# A helical minibinder against ribosomal protein uS5

The starting design was a 68-residue minibinder that laid two helices against bacterial uS5, a protein of the small ribosomal subunit.

Target: MNFNKDDNQIVDKVVNIGRVTKVVKGGRIFKFTALVVVGDMNGSVGIGYGKAREVPDAIKKALENAKKSMVAVPVVNGTIPHEIIGEFVSSEIVMKPAAPGTGIISGGVTRSLFELAGVQNILCKSTRSRNAYNSLYAVMDGFKKIRTLEDVAEARGKTIQEIIR

Starting design: HESSEYEKEQKLELLEILRELAEELFEDAIKYFEKIINNGGNEEDIEMVKELIKQIIRTLEFMQEIAQ

Binder helix 1 ran along the target's strands, from V11 and neighboring M41 to R19, F30 and F32. Helix 2 shared those phenylalanines, then reached target E54 and a helical patch of V55, P56 and I59.

Every structure and outcome here was computed by a prediction model, and none was measured. Each variant was built on the working design, the best so far, and its substitutions were kept only if it ranked higher.

## Y6->I + L25->I + F62->V

Upon these substitutions, the complex was predicted to form far less readily. Binder Y6 had rested on target V11, M41 and L116, L25 on R19, F30 and F32, and F62 on the helical patch. Beta-branched replacements may have fitted poorly, but the variant could not be placed reliably.

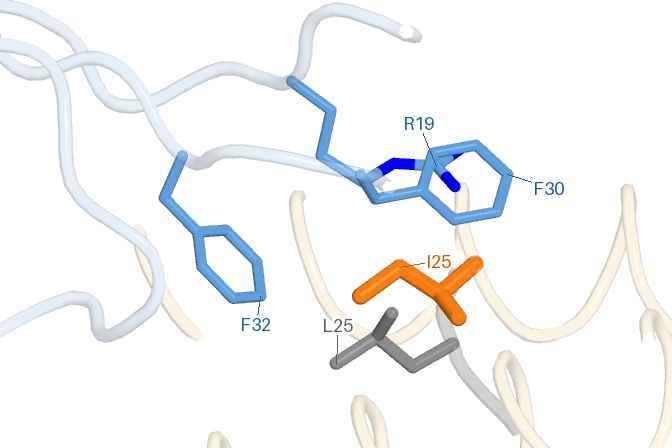
Binder L25->I beside target R19, F30 and F32, with the old side chain gray, the new one orange and target residues blue. The close-ups each come from a single predicted structure, whose polar contacts are dashed; some don't hold up in repeat predictions, and the text doesn't count them.

## E24->I + Q55->A + F62->Y

The predicted annotation here was affinity-reducing. Binder I24 only grazed target R19, as the glutamate had, and Y62 kept the helical patch. The short A55 held target F30 but lost F32, while binder L25 slipped off F30, so thinner coverage of those rings may have contributed.

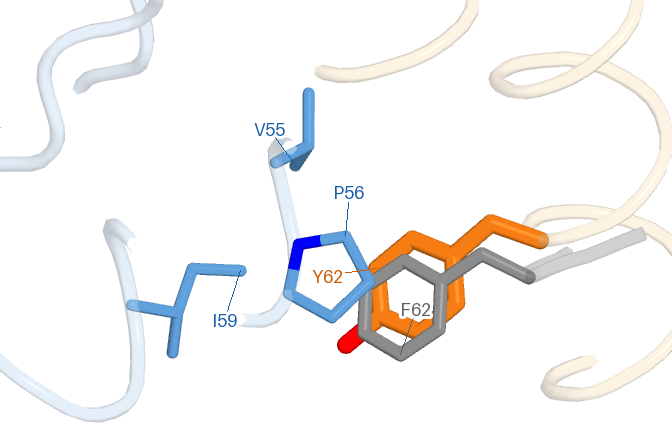
Binder F62->Y beside target V55, P56 and I59.

## Y6->H + L18->E + L21->Y

Basically, this set pushed predicted binding far downward, leaving no trustworthy pose. Binder L18 had skirted target I17 and V55, and L21 had lain against R19 and F32. A charge and a bulky ring may have suited that greasy area poorly, though H6 also made its site more polar.

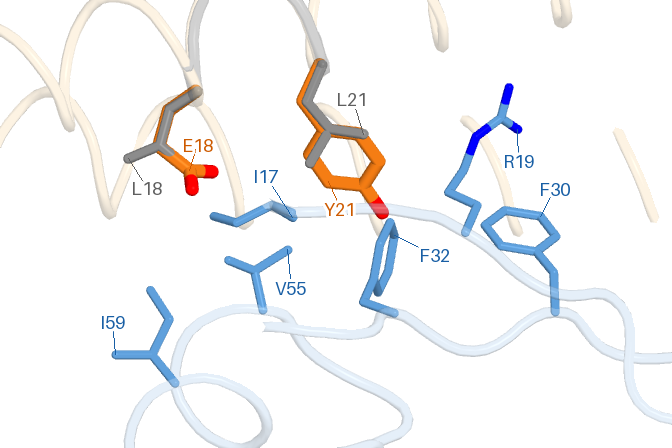
Binder L21->Y + L18->E, overlaid on the earlier pose, with target I17, R19, F30, F32, V55 and I59.

## E13->G + K54->N + Q55->E

On the target, this combination was a predicted impairment. Binder G13 gave up the salt bridge to target K13, and glycine also tends to loosen helices. Binder position 54 stayed out of steady contact. E55 kept target F32 but lost F30, and binder L25 left both rings.

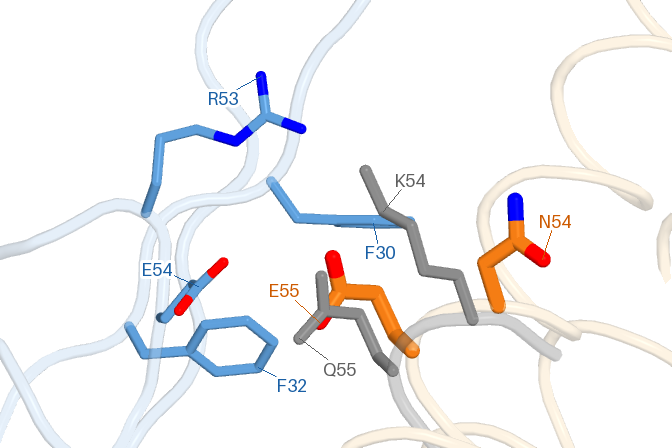
Binder Q55->E + K54->N near target F30, F32, R53 and E54.

## Q55->G + R58->H

Benchmarked against the working design, this variant ranked about equally for predicted binding. Binder G55 retained only a glancing touch on target F32, and H58 lost the salt bridge to target E54. Apparently neither original side chain was essential.

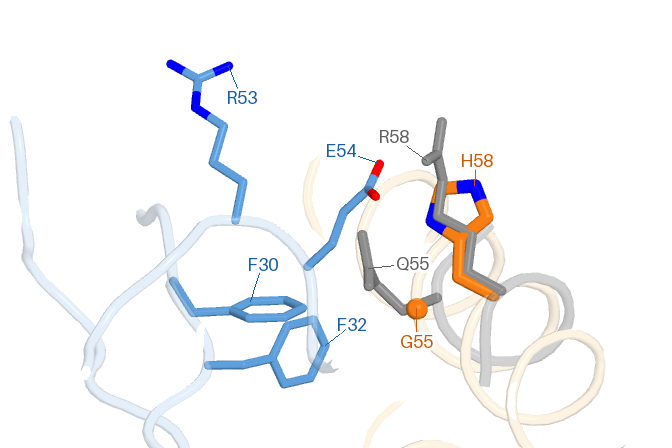
Binder Q55->G + R58->H near target F30, F32, R53 and E54.

## E24->K + Q55->M + R58->Q

My guess from the prediction was that these left binding about unchanged. Binder M55 added target R19 to the two rings, Q58 traded the E54 salt bridge for contact with F32, and K24 drifted clear of R19. Gains and losses may have canceled.

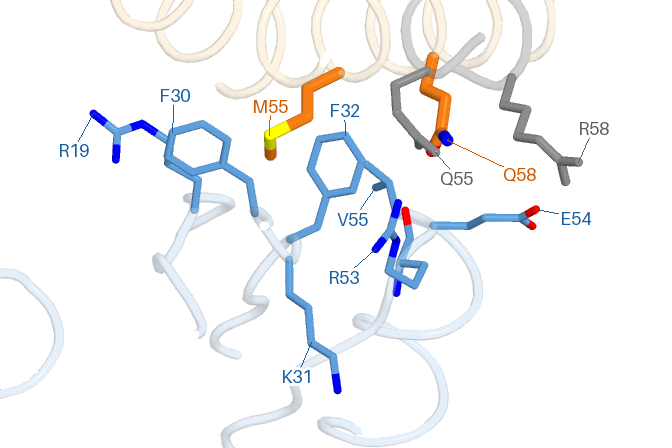
Binder Q55->M + R58->Q with target R19, F30, F32 and E54 among the surrounding residues.

## Y6->K + E13->R + D28->N

With these substitutions, the modelled complex formed far less readily. Binder K6 exchanged its hydrophobic contacts for a salt bridge to target E115, while R13 and N28 lost the bridges to target K13 and R19. One new ion pair apparently could not repay those losses.

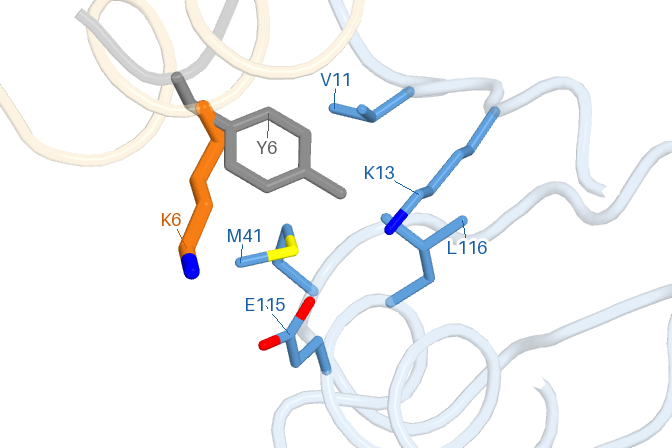
Binder Y6->K among target V11, K13, M41, E115 and L116.

## L21->M + D28->I

This pair was annotated as roughly affinity-neutral in the prediction. Flexible binder M21 kept target F32 and shifted from R19 toward I17 and G18. Binder I28 replaced the R19 salt bridge with nonpolar contact to R19 and F30, which perhaps compensated.

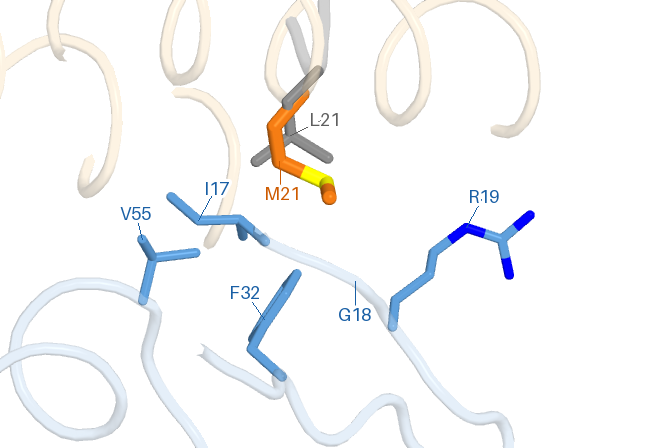
Binder L21->M among target I17, G18, R19, F32 and V55.

## Y6->F + R58->K

Basically, these pushed predicted binding nowhere. Binder F6 kept target V11, M41 and L116, and K58 preserved the bridge to target E54. The tyrosine hydroxyl therefore seemed dispensable.

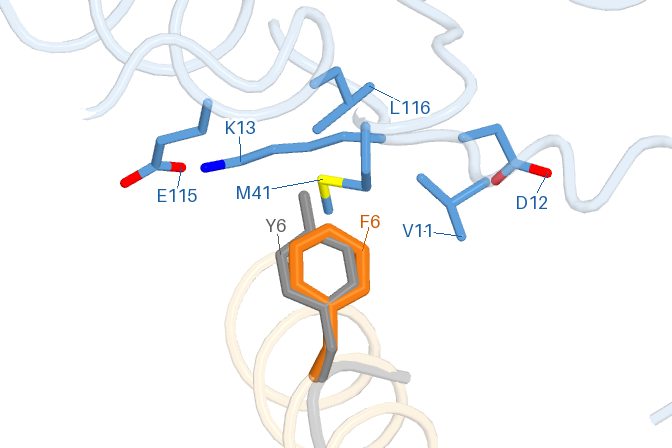
Binder Y6->F with target V11, D12, K13, M41, E115 and L116.

## L18->I + L21->F

The model's verdict on this pair was a large probable impairment, with no dependable pose. The binder leucines had sat near target I17 and F32, respectively. Both replacements were hydrophobic, so I suspected shape: branching at 18, a rigid ring at 21, or both.

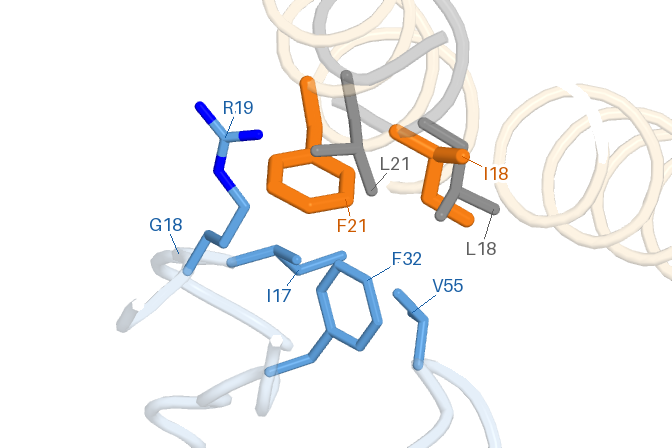
Binder L21->F + L18->I with target I17, G18, R19, F32 and V55.

## Y6->L + Q10->M + F62->M

Against the working design, this variant ranked lower for predicted binding. Binder M10 added target V11, but L6 retained only M41, and M62 lost I59. Aliphatic chains seemed to cover these patches less fully than rings had.

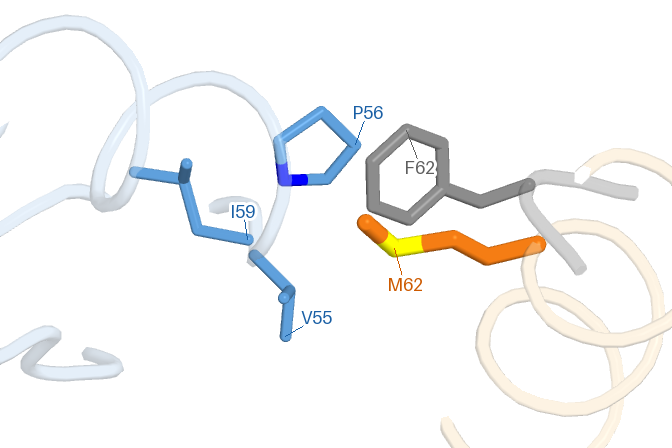
Binder F62->M beside target V55, P56 and I59.

## Q10->D + E13->A

My reading of the prediction was that this pair weakened binding. Binder Q10 and E13 had both engaged target K13. Now A13 offered no salt bridge, and the short D10 merely brushed K13 and target D12, whose like charge may have repelled it.

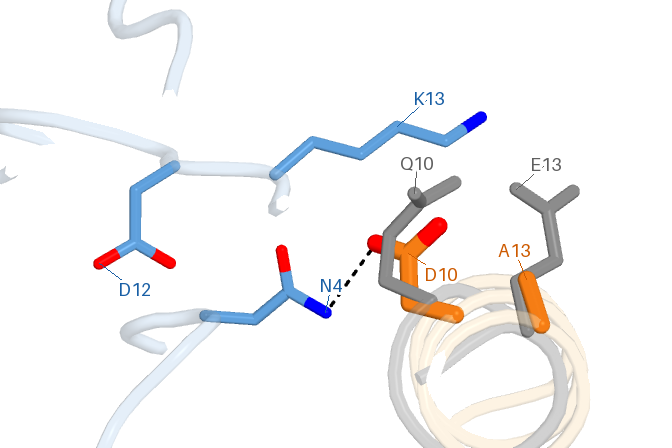
Binder Q10->D + E13->A near target N4, D12 and K13.

## L21->K + R58->L + F62->S

After these substitutions, the complex was computed to form far less readily, and its pose was uncertain. Binder K21 would bring positive charge near target R19, and S62 would leave the helical patch uncovered. Those seemed likelier causes than L58, since losing the bridge to target E54 had been tolerated before.

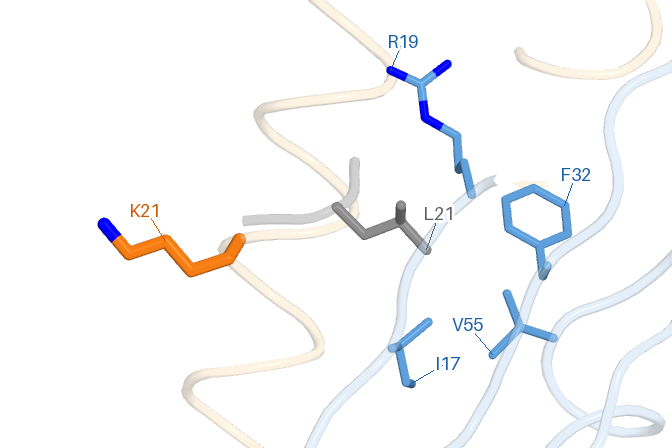
Binder L21->K, overlaid on the earlier pose, with target I17, R19, F32 and V55.

## I17->L + Q55->H

The computed annotation for this pair was affinity-enhancing. Binder I17 had touched only the target's own I17, whereas leucine spread along target V14, V15, N16 and I17. Binder L18 also settled against target I17, while H55 kept F32 but lost F30. Leucine's broader reach was a plausible cause, though it was never tested alone. Both substitutions entered the working design.

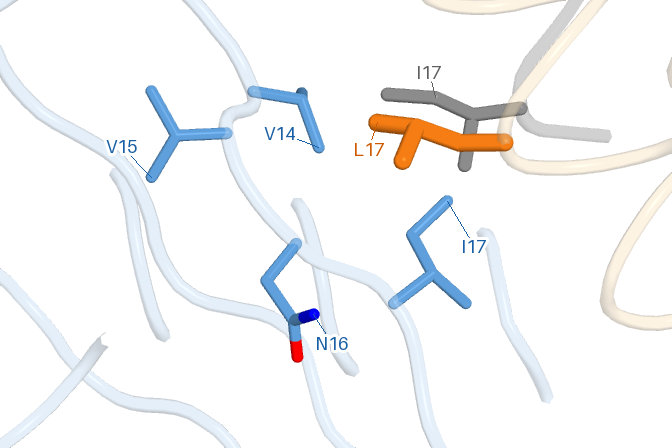
Binder I17->L along target V14, V15, N16 and I17.

## Y6->F + Q10->A + E51->L

Basically, this set pushed predicted binding far upward. In the working design, binder Y6 had come to rest on target V11 alone, but F6 also reached K13, M41, E115 and L116. Binder A10 kept target K13, and L51 traded a salt bridge with target R53 for contact with I29 alongside F30. Binder E24 also gained a bridge to target R19.

Y6->F had appeared in a neutral variant earlier, so it may have needed its new companions, with the small alanine perhaps making room for the ring. All three were carried forward.

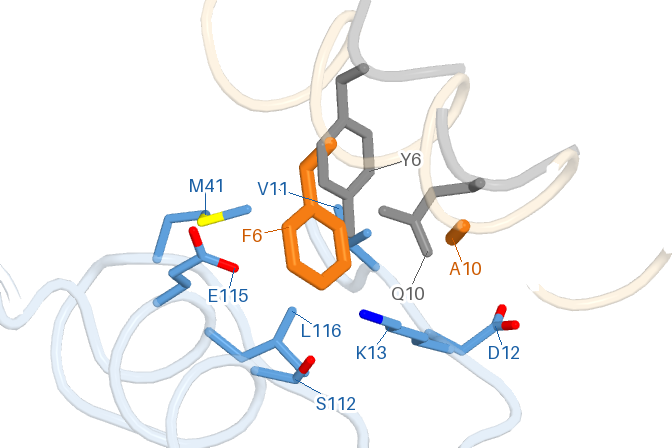
Binder Y6->F + Q10->A with target V11, D12, K13, M41, S112, E115 and L116.

## F6->M + E13->W + F62->L

On the target, these were a probable impairment, according to the model. Binder M6 lost target V11 and K13, and L62 lost I59. Binder W13 touched target K13 and G108 but sacrificed the salt bridge. Any of these losses could have contributed.

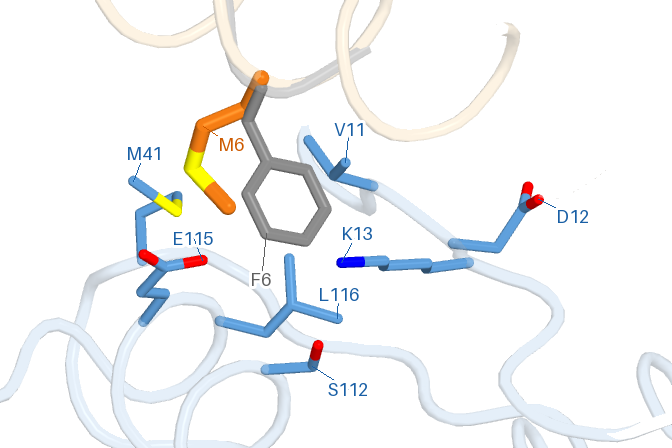
Binder F6->M with target V11, D12, K13, M41, S112, E115 and L116.

## What this target wants from a binder

The best design carried Y6->F + Q10->A + I17->L + E51->L + Q55->H. It ranked far above the start for predicted binding, with a confidently modelled interface.

Final design: HESSEFEKEAKLELLELLRELAEELFEDAIKYFEKIINNGGNEEDIEMVKLLIKHIIRTLEFMQEIAQ

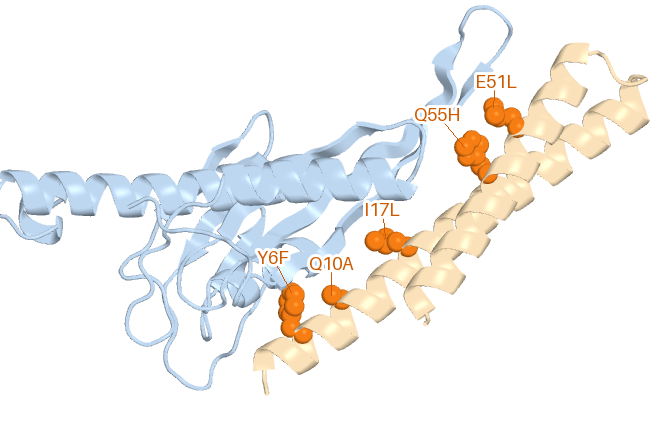
The final complex, with the target pale blue, the binder pale orange and side chains that differ from the start as orange spheres.

The predictions favored phenylalanine at both ends of the interface: binder F6 by target V11, M41 and L116, and binder F62 on V55, P56 and I59. Between them, they favored leucines at binder 17, 18, 21 and 25 along the target's strands, with binder M48, L51 and L52 around target F30. Binder A10 and E13 suited target K13, and binder E24 and D28 paired with target R19. Binder positions 55 and 58 were more forgiving, and methionine at 21 was tolerated together with isoleucine at 28.

Because substitutions always came in groups, the warnings were inferences. The predictions disfavored variants that removed the ring at binder 6 or 62, lost the acid at 13, or put an aromatic or charged side chain at 21.